The surface this antibody covers is a patch of strands and loops on a Cyanovirin-N domain-containing protein from Alternaria, where hydrophobic side chains lie among acidic and basic ones.

The target sequence is: MQFSTTALAIISAFIASSNAAGTLSFTISTCSACSTASGCLIERLENLPANRCIRIFDGNKSLVITAVANPSCKVNLFTSSDCSESETPEVHQKIGVCDEFSPKNSYMITC

The starting antibody Fv is: VH: QVQLVQSGAEVKKPGASVKVSCKAFGYNISDVDIHWVRQAPGQGLEWVGWIRHDNGGTNYAQKFQGRVTMTRDTSISTAYMELSRLRSDDTAVYYCARLMLGSPTSNIWGQGTMVTVSS VL: DIQMTQSPSSVSASVGDRVTIACRASESIGHFLNWYQQRPGKAPQLLIYAADILLSGVPSRFSGSGSGTDFTLTINSLQPEDFATYYCQQYFSDPWTFGGGTKLEIK

Folding the sequences together gives this model.
């Protein structure tokens, strides 16, 4: 099936296997401009589940969304470490665009 | 390329102090939280505490409060754990760790420092 | 402090077996649960974070499940290199606490 094995270049970046619970993938960096330079810590986070609070332990400064299950999926960044319901998150949704942000301690994907 | 390298094994007498160093290679520790975990011989893992990346603030497990001090020197990319008033049940391997999510290379532990407390 | 209780404390199994390790938290920790593998003489290595998210590069025979207070690590088709001790660890609140460990021995 085309969407399971042979997705278009853009779609193949967004489609997880049928066994993954993932909705979004992104790369996160401790450097500005999503830099991969020496001294930058890079994390590739693939096929992440929606509606799960995940802690950020590093001083990450930038991210780029590399795949989404659908266009409404977004990364919500929180200064709290528990994705506090009382906090309005910083939202990132553009695919392939490096976004910079001030220090955060947790994130959640919502679609 | 990224690595945490700890100072060598220590043998101490009860009542003394020990200071273990943890040097980061391939990045600056000002970007990462550093955790300390110990493991007594034949025993499980025990969290000692952590030092925050953003301001060097610390939090310690209650059993170590008042005996442990975690510091860092970002100019040489090195974190430290000092444990005072040592007793025989402090004999353990002490690990520093950088804990990140998503990649095996981003969850990095030092090699461990054996601290032996004996008369 | 949140206590983490692992069971069993040890298990013997053959290559190819399916092994399940349980971890229970004394209060709800949501999904803030890690699983570590520790081989003899080595530092622990993270396998699974957020209860069920497999770390990149970890073999797919490993999986995690659960939320709240009850969690499991499953190893399908056990391999010789899986001989190790496994720890769960909560990171919901300080102090972070580990389970007592499960030593996996291969027959």
């Amino acid at each position: 099936m085309q969407f399971s094995t042979t997705a278009l270049a853009i779609i193949s970046a967004f489609i997880a296997s049928s066994n993954a619970a993932g909705t979004l993938s992104f790369t996160i960096s401790t450097c500005s401009a999503c830099s991969t330079a020496s001294g930058c810590l890079i994390e590739r986070l693939e096929n992440l589940p929606a509606n799960r609070c995940i802690r950020i332990f590093d001083g990450n400064k930038s991210l780029v969304i590399t795949a989404v299950a659908n266009p409404s999926c977004k990364v919500n960044l929180f200064t709290s470490s528990d994705c506090s319901e009382s906090e309005t998150p910083e939202v990132h949704q553009k695919i392939g665009v490096c976004d910079e942000f001030s220090p955060k301690n947790s994130y959640m994907i919502t679609c | 390329q990224v690595q945490l390298v700890q100072s060598g094994a220590e043998v101490k007498k009860p009542g003394a102090s020990v200071k273990v160093s943890c040097k980061a290679f391939g990045y600056n520790i000002s970007d990462v939280d550093i955790h300390w975990v110990r493991q007594a011989p034949g025993q499980g893992l025990e969290w000692v505490g952590w030092i925050r990346h953003d301001n060097g603030g610390t939090n310690y497990a209650q059993k170590f409060q008042g005996r442990v001090t975690m510091t860092r020197d970002t100019s040489i990319s090195t974190a430290y754990m000092e444990l005072s008033r040592l007793r025989s049940d402090d004999t353990a391997v002490y690990y520093c760790a950088r804990l990140m999510l998503g990649s095996p290379t981003s969850n990095i532990w030092g090699q461990g420092t054996m601290v032996t407390v004996s008369s | 402090d949140i206590q983490m209780t692992q069971s069993p404390s040890s298990v013997s199994a053959s290559v190819g077996d399916r092994v399940t390790i349980a971890c229970r938290a004394s209060e709800s920790i949501g999904h803030f649960l890690n699983w570590y593998q520790q081989r003899p003489g080595k530092a622990p290595q993270l396998l699974i974070y957020a209860a069920d998210i497999l770390l990149s590069g970890v073999p797919s025979r490993f999986s995690g499940s659960g939320s709240g207070t009850d969690f499991t690590l499953t190893i399908n088709s056990l391999q010789p290199e899986d001989f190790a001790t496994y720890y769960c660890q909560q990171y919901f609140s300080d102090p972070w606490t580990f389970g007592g460990g499960t030593k996996l021995e291969i027959k």

Antibody residues are marked HC (heavy chain) or LC (light chain) and numbered sequentially along each chain; unmarked residues belong to the target. None of these antibodies has been made or assayed, so all structures and binding effects are predictions. Each design is compared with the parent sequence, the best one up to that point.

## Design 1: HC 33 and LC 96

What happens on mutating HC aspartate 33 to arginine and LC tryptophan 96 to leucine? HC Asp33 grazes target Phe57 and Asp58, while LC Trp96 rests against Phe57.

Predicted binding is weaker. The complex cannot be modelled reliably, so the new contacts are unknown. Both mutations border Phe57, and either could disturb its fit.

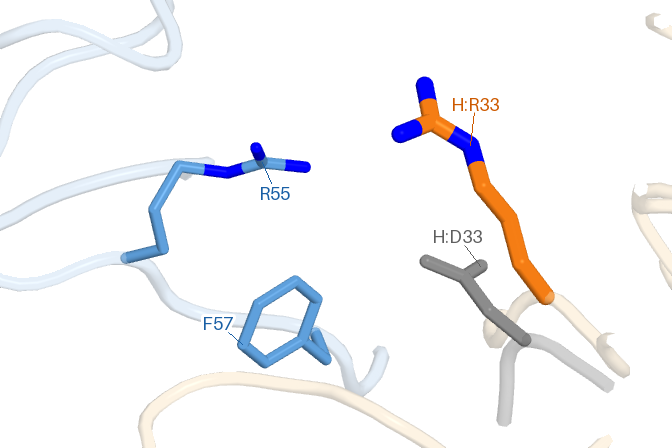
HC aspartate 33 to arginine is overlaid on the parent's pose near Arg55 and Phe57, with the old side chain gray, the new one orange and target residues blue. Throughout, dashed lines are the polar contacts of just the one model drawn; the description keeps to bonds found in a majority of the models.

## Design 2: HC 32 and LC 52

HC Val32 lies against target Asp58, and LC Asp52 forms a salt bridge with Arg52. What comes of changing HC valine 32 to glutamine and LC aspartate 52 to methionine?

The result is weaker predicted binding, with no dependable structure. Methionine cannot keep the salt bridge, a plausible cost, though the longer glutamine may also matter.

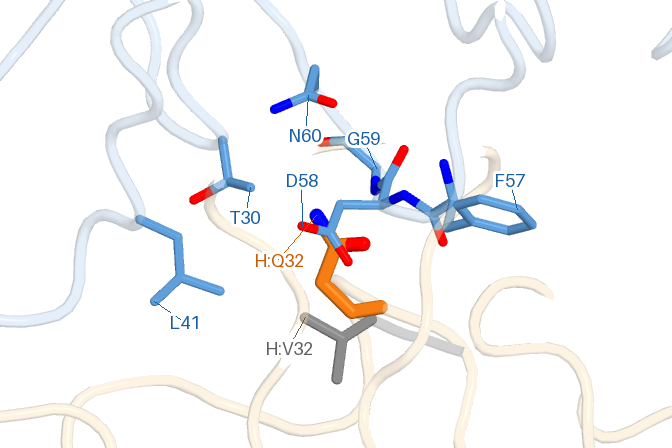
HC valine 32 to glutamine is overlaid on the parent's pose near Phe57, Asp58 and Gly59.

## Design 3: HC 100 and HC 101

How does CDR-H3 respond to mutating HC methionine 100 to aspartate and HC leucine 101 to valine? HC Met100 contacts target Leu41, Glu43 and Asp58. HC Leu101 touches Phe57, and its backbone hydrogen-bonds to Glu43.

Binding is predicted to be weaker, and the antibody's placement is uncertain. An aspartate beside Glu43 and Asp58 may be repelled, but its effect cannot be separated from the valine's.

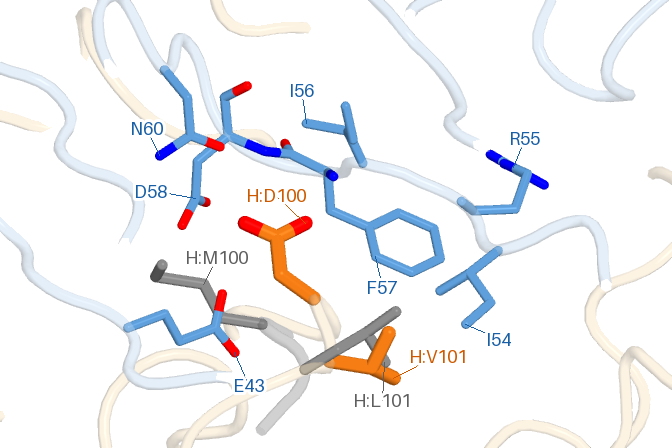
HC methionine 100 to aspartate and HC leucine 101 to valine are overlaid on the parent's pose near Glu43, Phe57 and Asp58.

## Design 4: HC 33 and LC 31

What do larger rings do, with HC aspartate 33 to tryptophan and LC histidine 31 to tryptophan? The aspartate lightly touches target Phe57 and Asp58, and the histidine leans on Arg52.

They make predicted binding weaker. No trustworthy model shows why, though one or both rings may be too bulky.

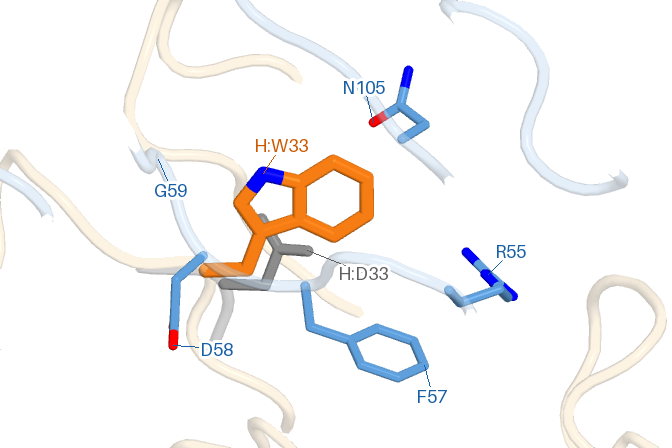
HC aspartate 33 to tryptophan is shown with Arg55, Phe57 and Asp58.

## Design 5: HC 27 and LC 52

HC Tyr27 covers target Leu41, while LC Asp52 pairs with Arg52. What follows from HC tyrosine 27 to histidine and LC aspartate 52 to proline?

This pair gives weaker predicted binding and no settled pose. Histidine offers less hydrophobic surface, while proline removes a charge and constrains the backbone; either could contribute.

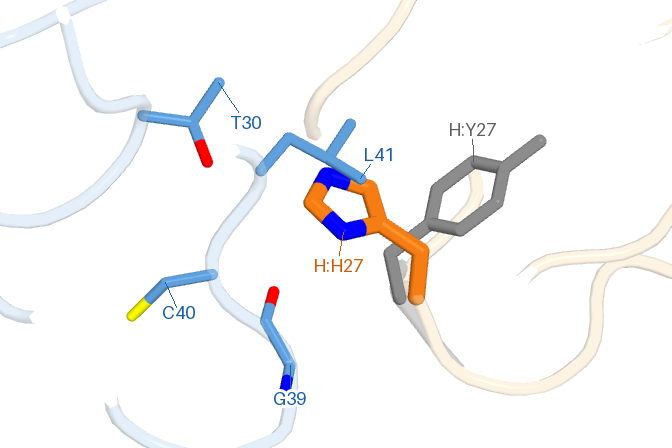
HC tyrosine 27 to histidine is overlaid on the parent's pose near Gly39 and Leu41.

## Design 6: HC 32 and HC 101

What is the effect of HC valine 32 to phenylalanine with HC leucine 101 to proline? The valine contacts target Asp58, and the leucine meets Phe57 and bonds to Glu43 through its backbone.

Predicted binding comes out weaker, and the new contacts cannot be assigned. Proline lacks the backbone hydrogen that Glu43 would accept, and phenylalanine may crowd Asp58.

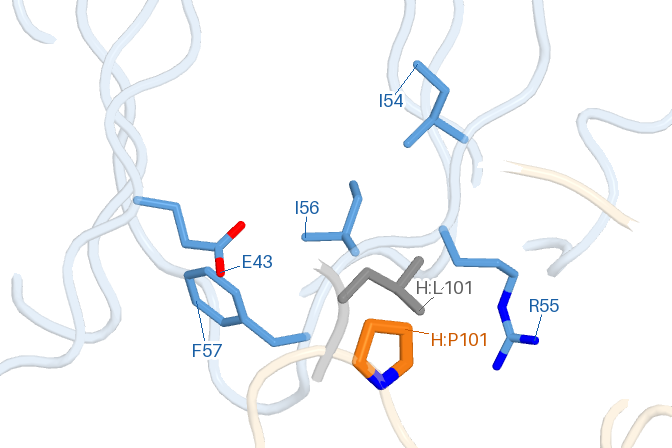
HC leucine 101 to proline is shown with Glu43, Ile56 and Phe57.

## Design 7: HC 105 and LC 96

HC Thr105 has no persistent target contact, whereas LC Trp96 sits against Phe57. How does the design fare with HC threonine 105 to aspartate and LC tryptophan 96 to proline?

Predicted binding is about the same, and the parent sequence stays. HC Asp105 brushes Arg44, and LC Pro96 makes no lasting contact. The tryptophan seems dispensable, unless the aspartate offsets its loss.

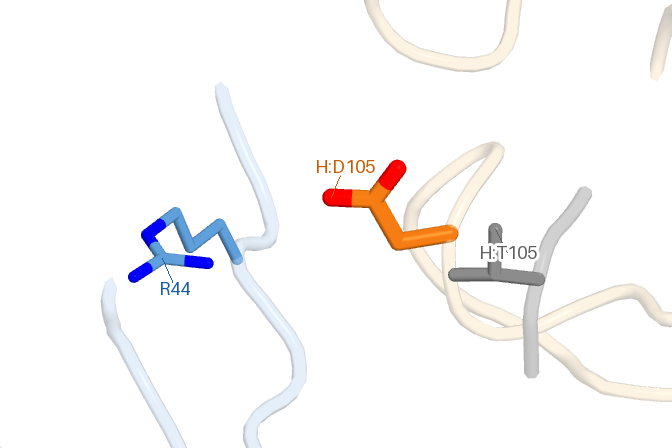
HC threonine 105 to aspartate is shown with Arg44.

## Design 8: HC 32 and HC 101

What about HC valine 32 to alanine with HC leucine 101 to arginine? These replace the side chains lying against target Asp58 and Phe57, respectively.

Here predicted binding is weaker, with no reliable geometry to inspect. Alanine may leave a gap, and arginine brings a charge to a position that may prefer hydrocarbon.

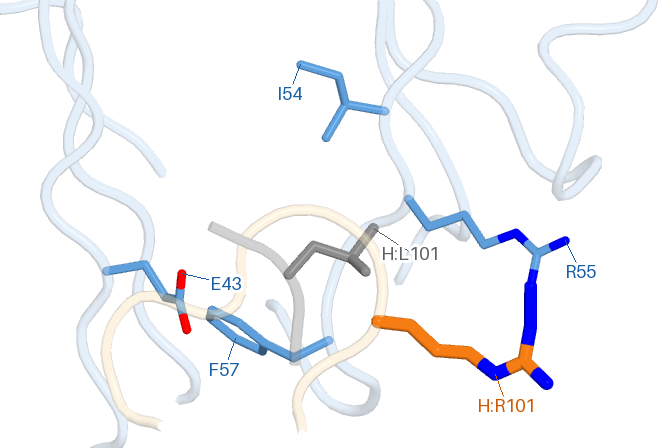
HC leucine 101 to arginine is shown with Glu43, Ile54, Arg55 and Phe57.

## Design 9: LC 32 and LC 96

LC Phe32 lies across target Cys53, Arg55 and Asp82, and LC Trp96 meets Phe57. What results from LC phenylalanine 32 to leucine and LC tryptophan 96 to phenylalanine?

Predicted binding is stronger, and both mutations enter the parent sequence. LC Leu32 only skims Cys53, Ser81 and Asp82, but LC Phe96 contacts Arg55 and Phe57, and HC Trp50 now reaches Phe57. The smaller ring may let both chains close around Phe57, though neither mutation is tested alone.

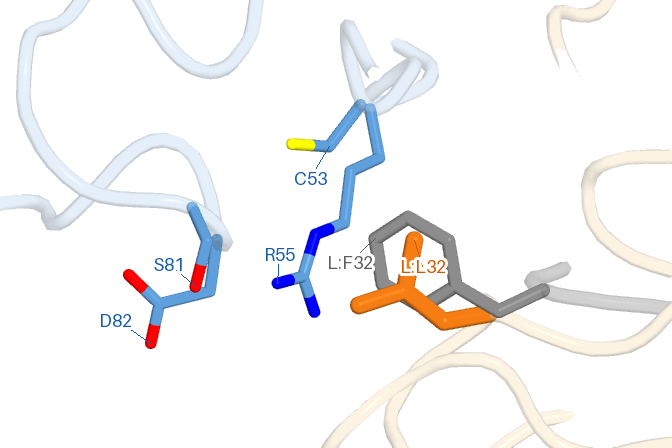
LC phenylalanine 32 to leucine is shown with Cys53, Arg55, Ser81 and Asp82.

## Design 10: LC 92 and LC 96

How does CDR-L3 take LC phenylalanine 92 to aspartate and LC phenylalanine 96 to serine? The backbone of LC Phe92 hydrogen-bonds to target Arg55, and LC Phe96 rests on Arg55 and Phe57.

Little changes in predicted binding, so neither mutation is kept. LC Asp92 grazes Arg55, LC Ser96 has no stable contact, and HC Trp50 leaves Phe57. These losses do not explain the even outcome.

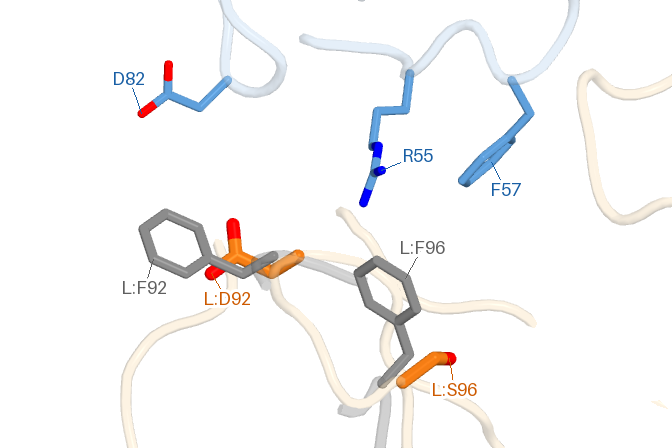
LC phenylalanine 92 to aspartate and LC phenylalanine 96 to serine are shown with Arg55, Phe57 and Asp82.

## Design 11: HC 33 and LC 96

HC Asp33 now presses on target Phe57, and LC Phe96 on both Phe57 and Arg55. What happens with HC aspartate 33 to tryptophan and LC phenylalanine 96 to aspartate?

Weaker binding is predicted, without a convincing pose. Tryptophan may crowd Phe57, and an aspartate would be a poor partner for that nonpolar ring.

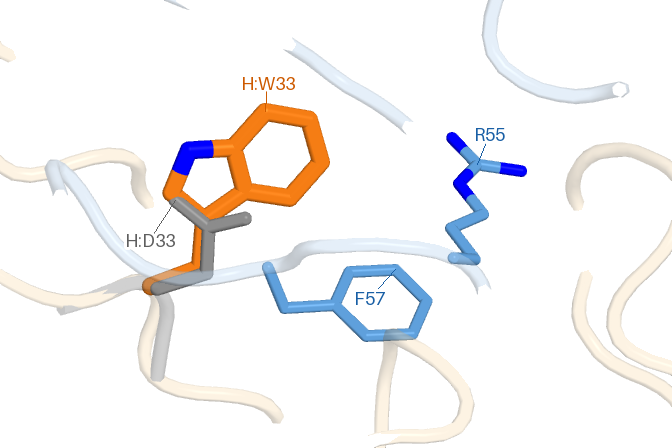
HC aspartate 33 to tryptophan is overlaid on the parent's pose near Arg55 and Phe57.

## Design 12: HC 100 and LC 32

What do HC methionine 100 to glycine and LC leucine 32 to phenylalanine do together? In this parent the methionine contacts target Asp58, and the leucine skims Cys53, Ser81 and Asp82.

They give stronger predicted binding, and this design becomes the parent sequence. The restored LC Phe32 covers Cys53, Arg55 and Asp82, while HC Gly100 lightly touches Arg55, Phe57 and Asp58. The LC Ala50 backbone gains a hydrogen bond to Arg52. Fuller aromatic packing, a closer approach allowed by glycine, or both may be responsible.

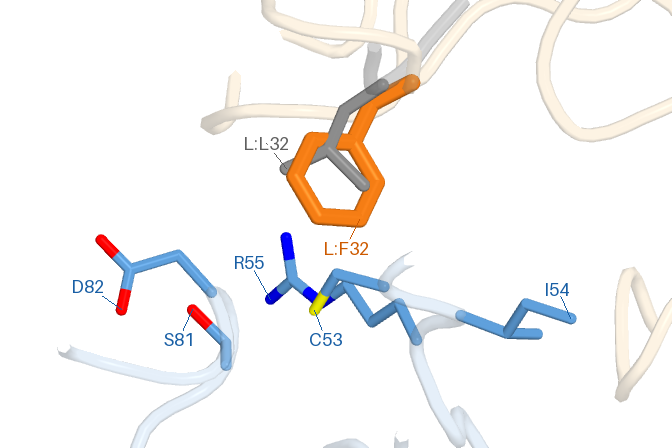
LC leucine 32 to phenylalanine is shown with Cys53, Arg55 and Asp82.

## Design 13: LC 91 and LC 92

LC Tyr91 and LC Phe92 both hydrogen-bond to target Arg55 through their backbones, and the tyrosine also lies against Arg55 and Phe57. What follows from LC tyrosine 91 to aspartate and LC phenylalanine 92 to lysine?

Predicted binding is far stronger, and both mutations are carried forward. The backbone bonds persist, and LC Asp91 still contacts Phe57 but no longer packs against Arg55. LC Ala50 settles onto Arg52, while HC Val32 leaves Asp58. A smaller, acidic residue may suit the space near Arg55, but no salt bridge appears and the lysine may contribute. The contacts do not account for the size of the gain.

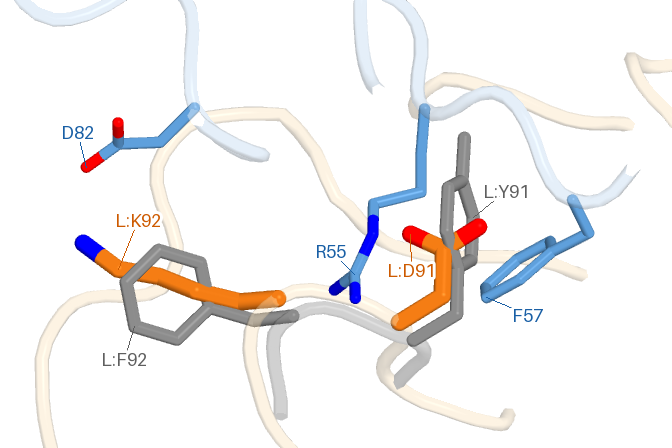
LC tyrosine 91 to aspartate and LC phenylalanine 92 to lysine are shown with Arg55, Phe57 and Asp82.

## Design 14: HC 100 and LC 31

What is the effect of HC glycine 100 to tyrosine and LC histidine 31 to lysine? The glycine now shares a backbone-to-backbone hydrogen bond with target Phe57, and the histidine rests on Arg52.

Predicted binding becomes weaker. HC Tyr100 only brushes Phe57, and LC Lys31 contacts Arg52, bringing like charges together. HC Leu101 loses its packing against Leu45, as does LC Ala50 against Arg52. Both charge repulsion and displacement of CDR-H3 are plausible causes.

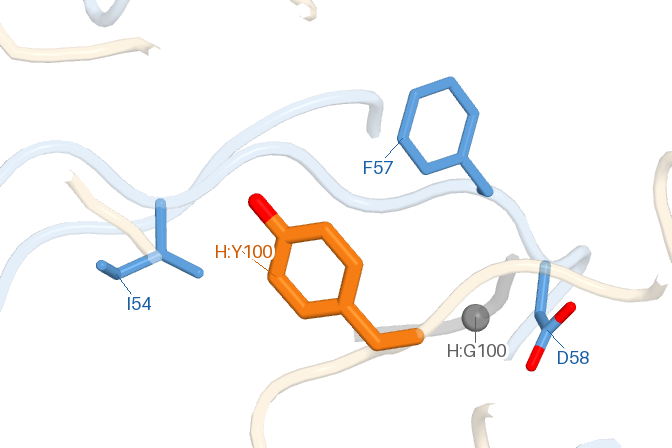
HC glycine 100 to tyrosine is shown with Ile54, Phe57 and Asp58.

## Design 15: HC 98 and LC 53

HC Arg98 lies on target Leu41 and forms salt bridges with Glu43 and Asp58, while LC Ile53 touches Pro49. What comes of HC arginine 98 to isoleucine and LC isoleucine 53 to leucine?

Predicted binding holds roughly level, and the parent sequence is retained. LC Leu53 keeps the Pro49 contact, but HC Ile98 merely grazes Leu41 and Asp58, and LC Ala50 stops packing against Arg52. HC Tyr27 shifts from Leu41 to Gly39, HC Gly26 gains a backbone hydrogen bond with Gly39, and HC Asp31 forms a salt bridge with Lys61. These gains may offset the lost bridges.

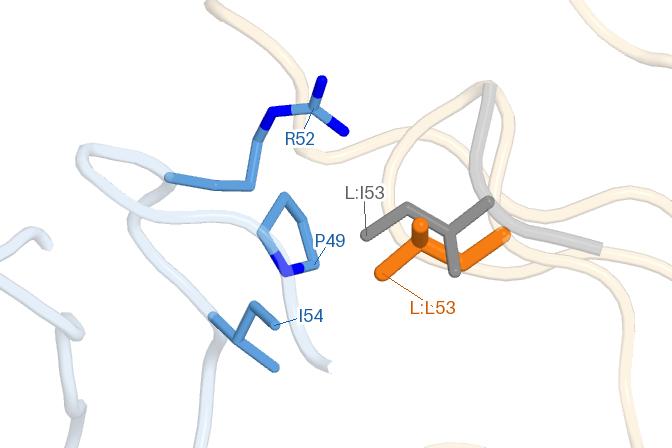
LC isoleucine 53 to leucine is shown with Pro49, Arg52 and Ile54.

## Design 16: HC 101 and LC 91

How does the design fare with HC leucine 101 to arginine and LC aspartate 91 to tyrosine? The leucine now nestles among target Ile28, Glu43, Leu45 and Ile56. The aspartate touches Phe57 and bonds to Arg55 through its backbone.

The prediction is weaker binding. HC Arg101 gains a salt bridge with Glu43 and a hydrogen bond to the Gly59 backbone, but loses Leu45. LC Tyr91 packs against Arg55 again, HC Val32 regains Asp58, and LC Ala50 no longer rests on Arg52. Placing a charge among hydrophobic residues may cost more than the new bonds return, or the tyrosine may undo the earlier CDR-L3 gain.

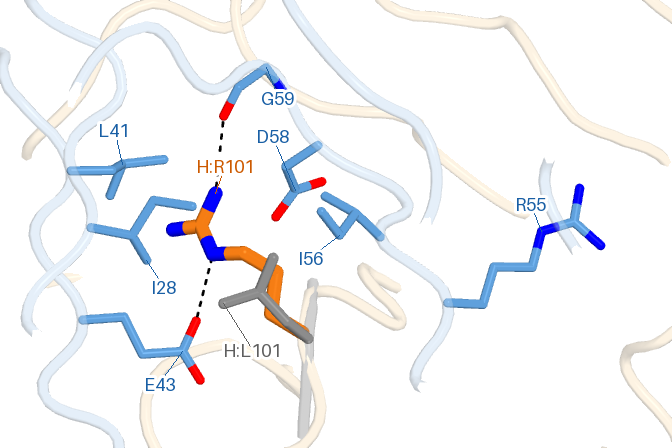
HC leucine 101 to arginine is shown with Ile28, Glu43, Ile56 and Gly59.

## What the target wants

Which design comes out best? Design 13 does, with far stronger predicted binding than the start. It carries HC methionine 100 to glycine, LC tyrosine 91 to aspartate, LC phenylalanine 92 to lysine and LC tryptophan 96 to phenylalanine.

Its sequence is: VH: QVQLVQSGAEVKKPGASVKVSCKAFGYNISDVDIHWVRQAPGQGLEWVGWIRHDNGGTNYAQKFQGRVTMTRDTSISTAYMELSRLRSDDTAVYYCARLGLGSPTSNIWGQGTMVTVSS VL: DIQMTQSPSSVSASVGDRVTIACRASESIGHFLNWYQQRPGKAPQLLIYAADILLSGVPSRFSGSGSGTDFTLTINSLQPEDFATYYCQQDKSDPFTFGGGTKLEIK

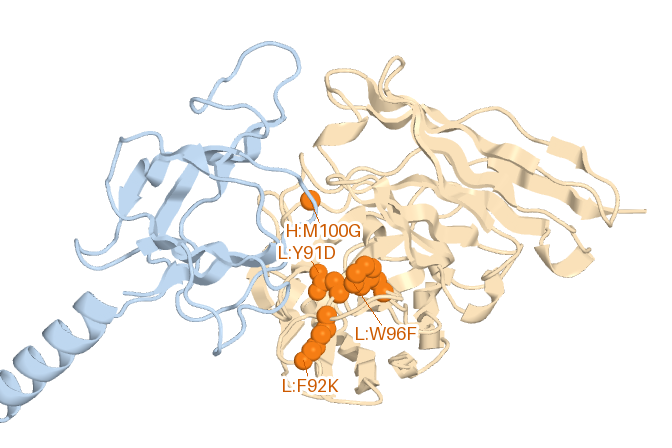
The whole final complex is shown with the target pale blue, the antibody pale orange and side chains that differ from the start as orange spheres.

What do the predictions favor? Because the mutations come in pairs, preferences at single positions are inferences. The interface centres on target Phe57, surrounded by HC Asp33, HC His35, HC Trp50, HC Leu99, LC Asp91 and LC Phe96. Beside it, the predictions favor glycine at HC 100 for a close backbone approach, and leucine at HC 101 for the hydrophobic patch of Ile28, Leu45 and Ile56.

Around target Arg55, they favor an aromatic ring at LC 32 and the pairing of LC Asp91 with LC Lys92, whose backbones hold the arginine. Arg52 is suited by an acid at LC 52 and histidine at LC 31. HC 98, HC 105, LC 53 and LC 96 appear more tolerant of change.

The predictions argue against bulky residues at HC 33, aspartate or tyrosine at HC 100, and a positive charge beside Arg52. Every design that replaces HC Val32, HC Leu101 or LC Asp52 also has weaker predicted binding.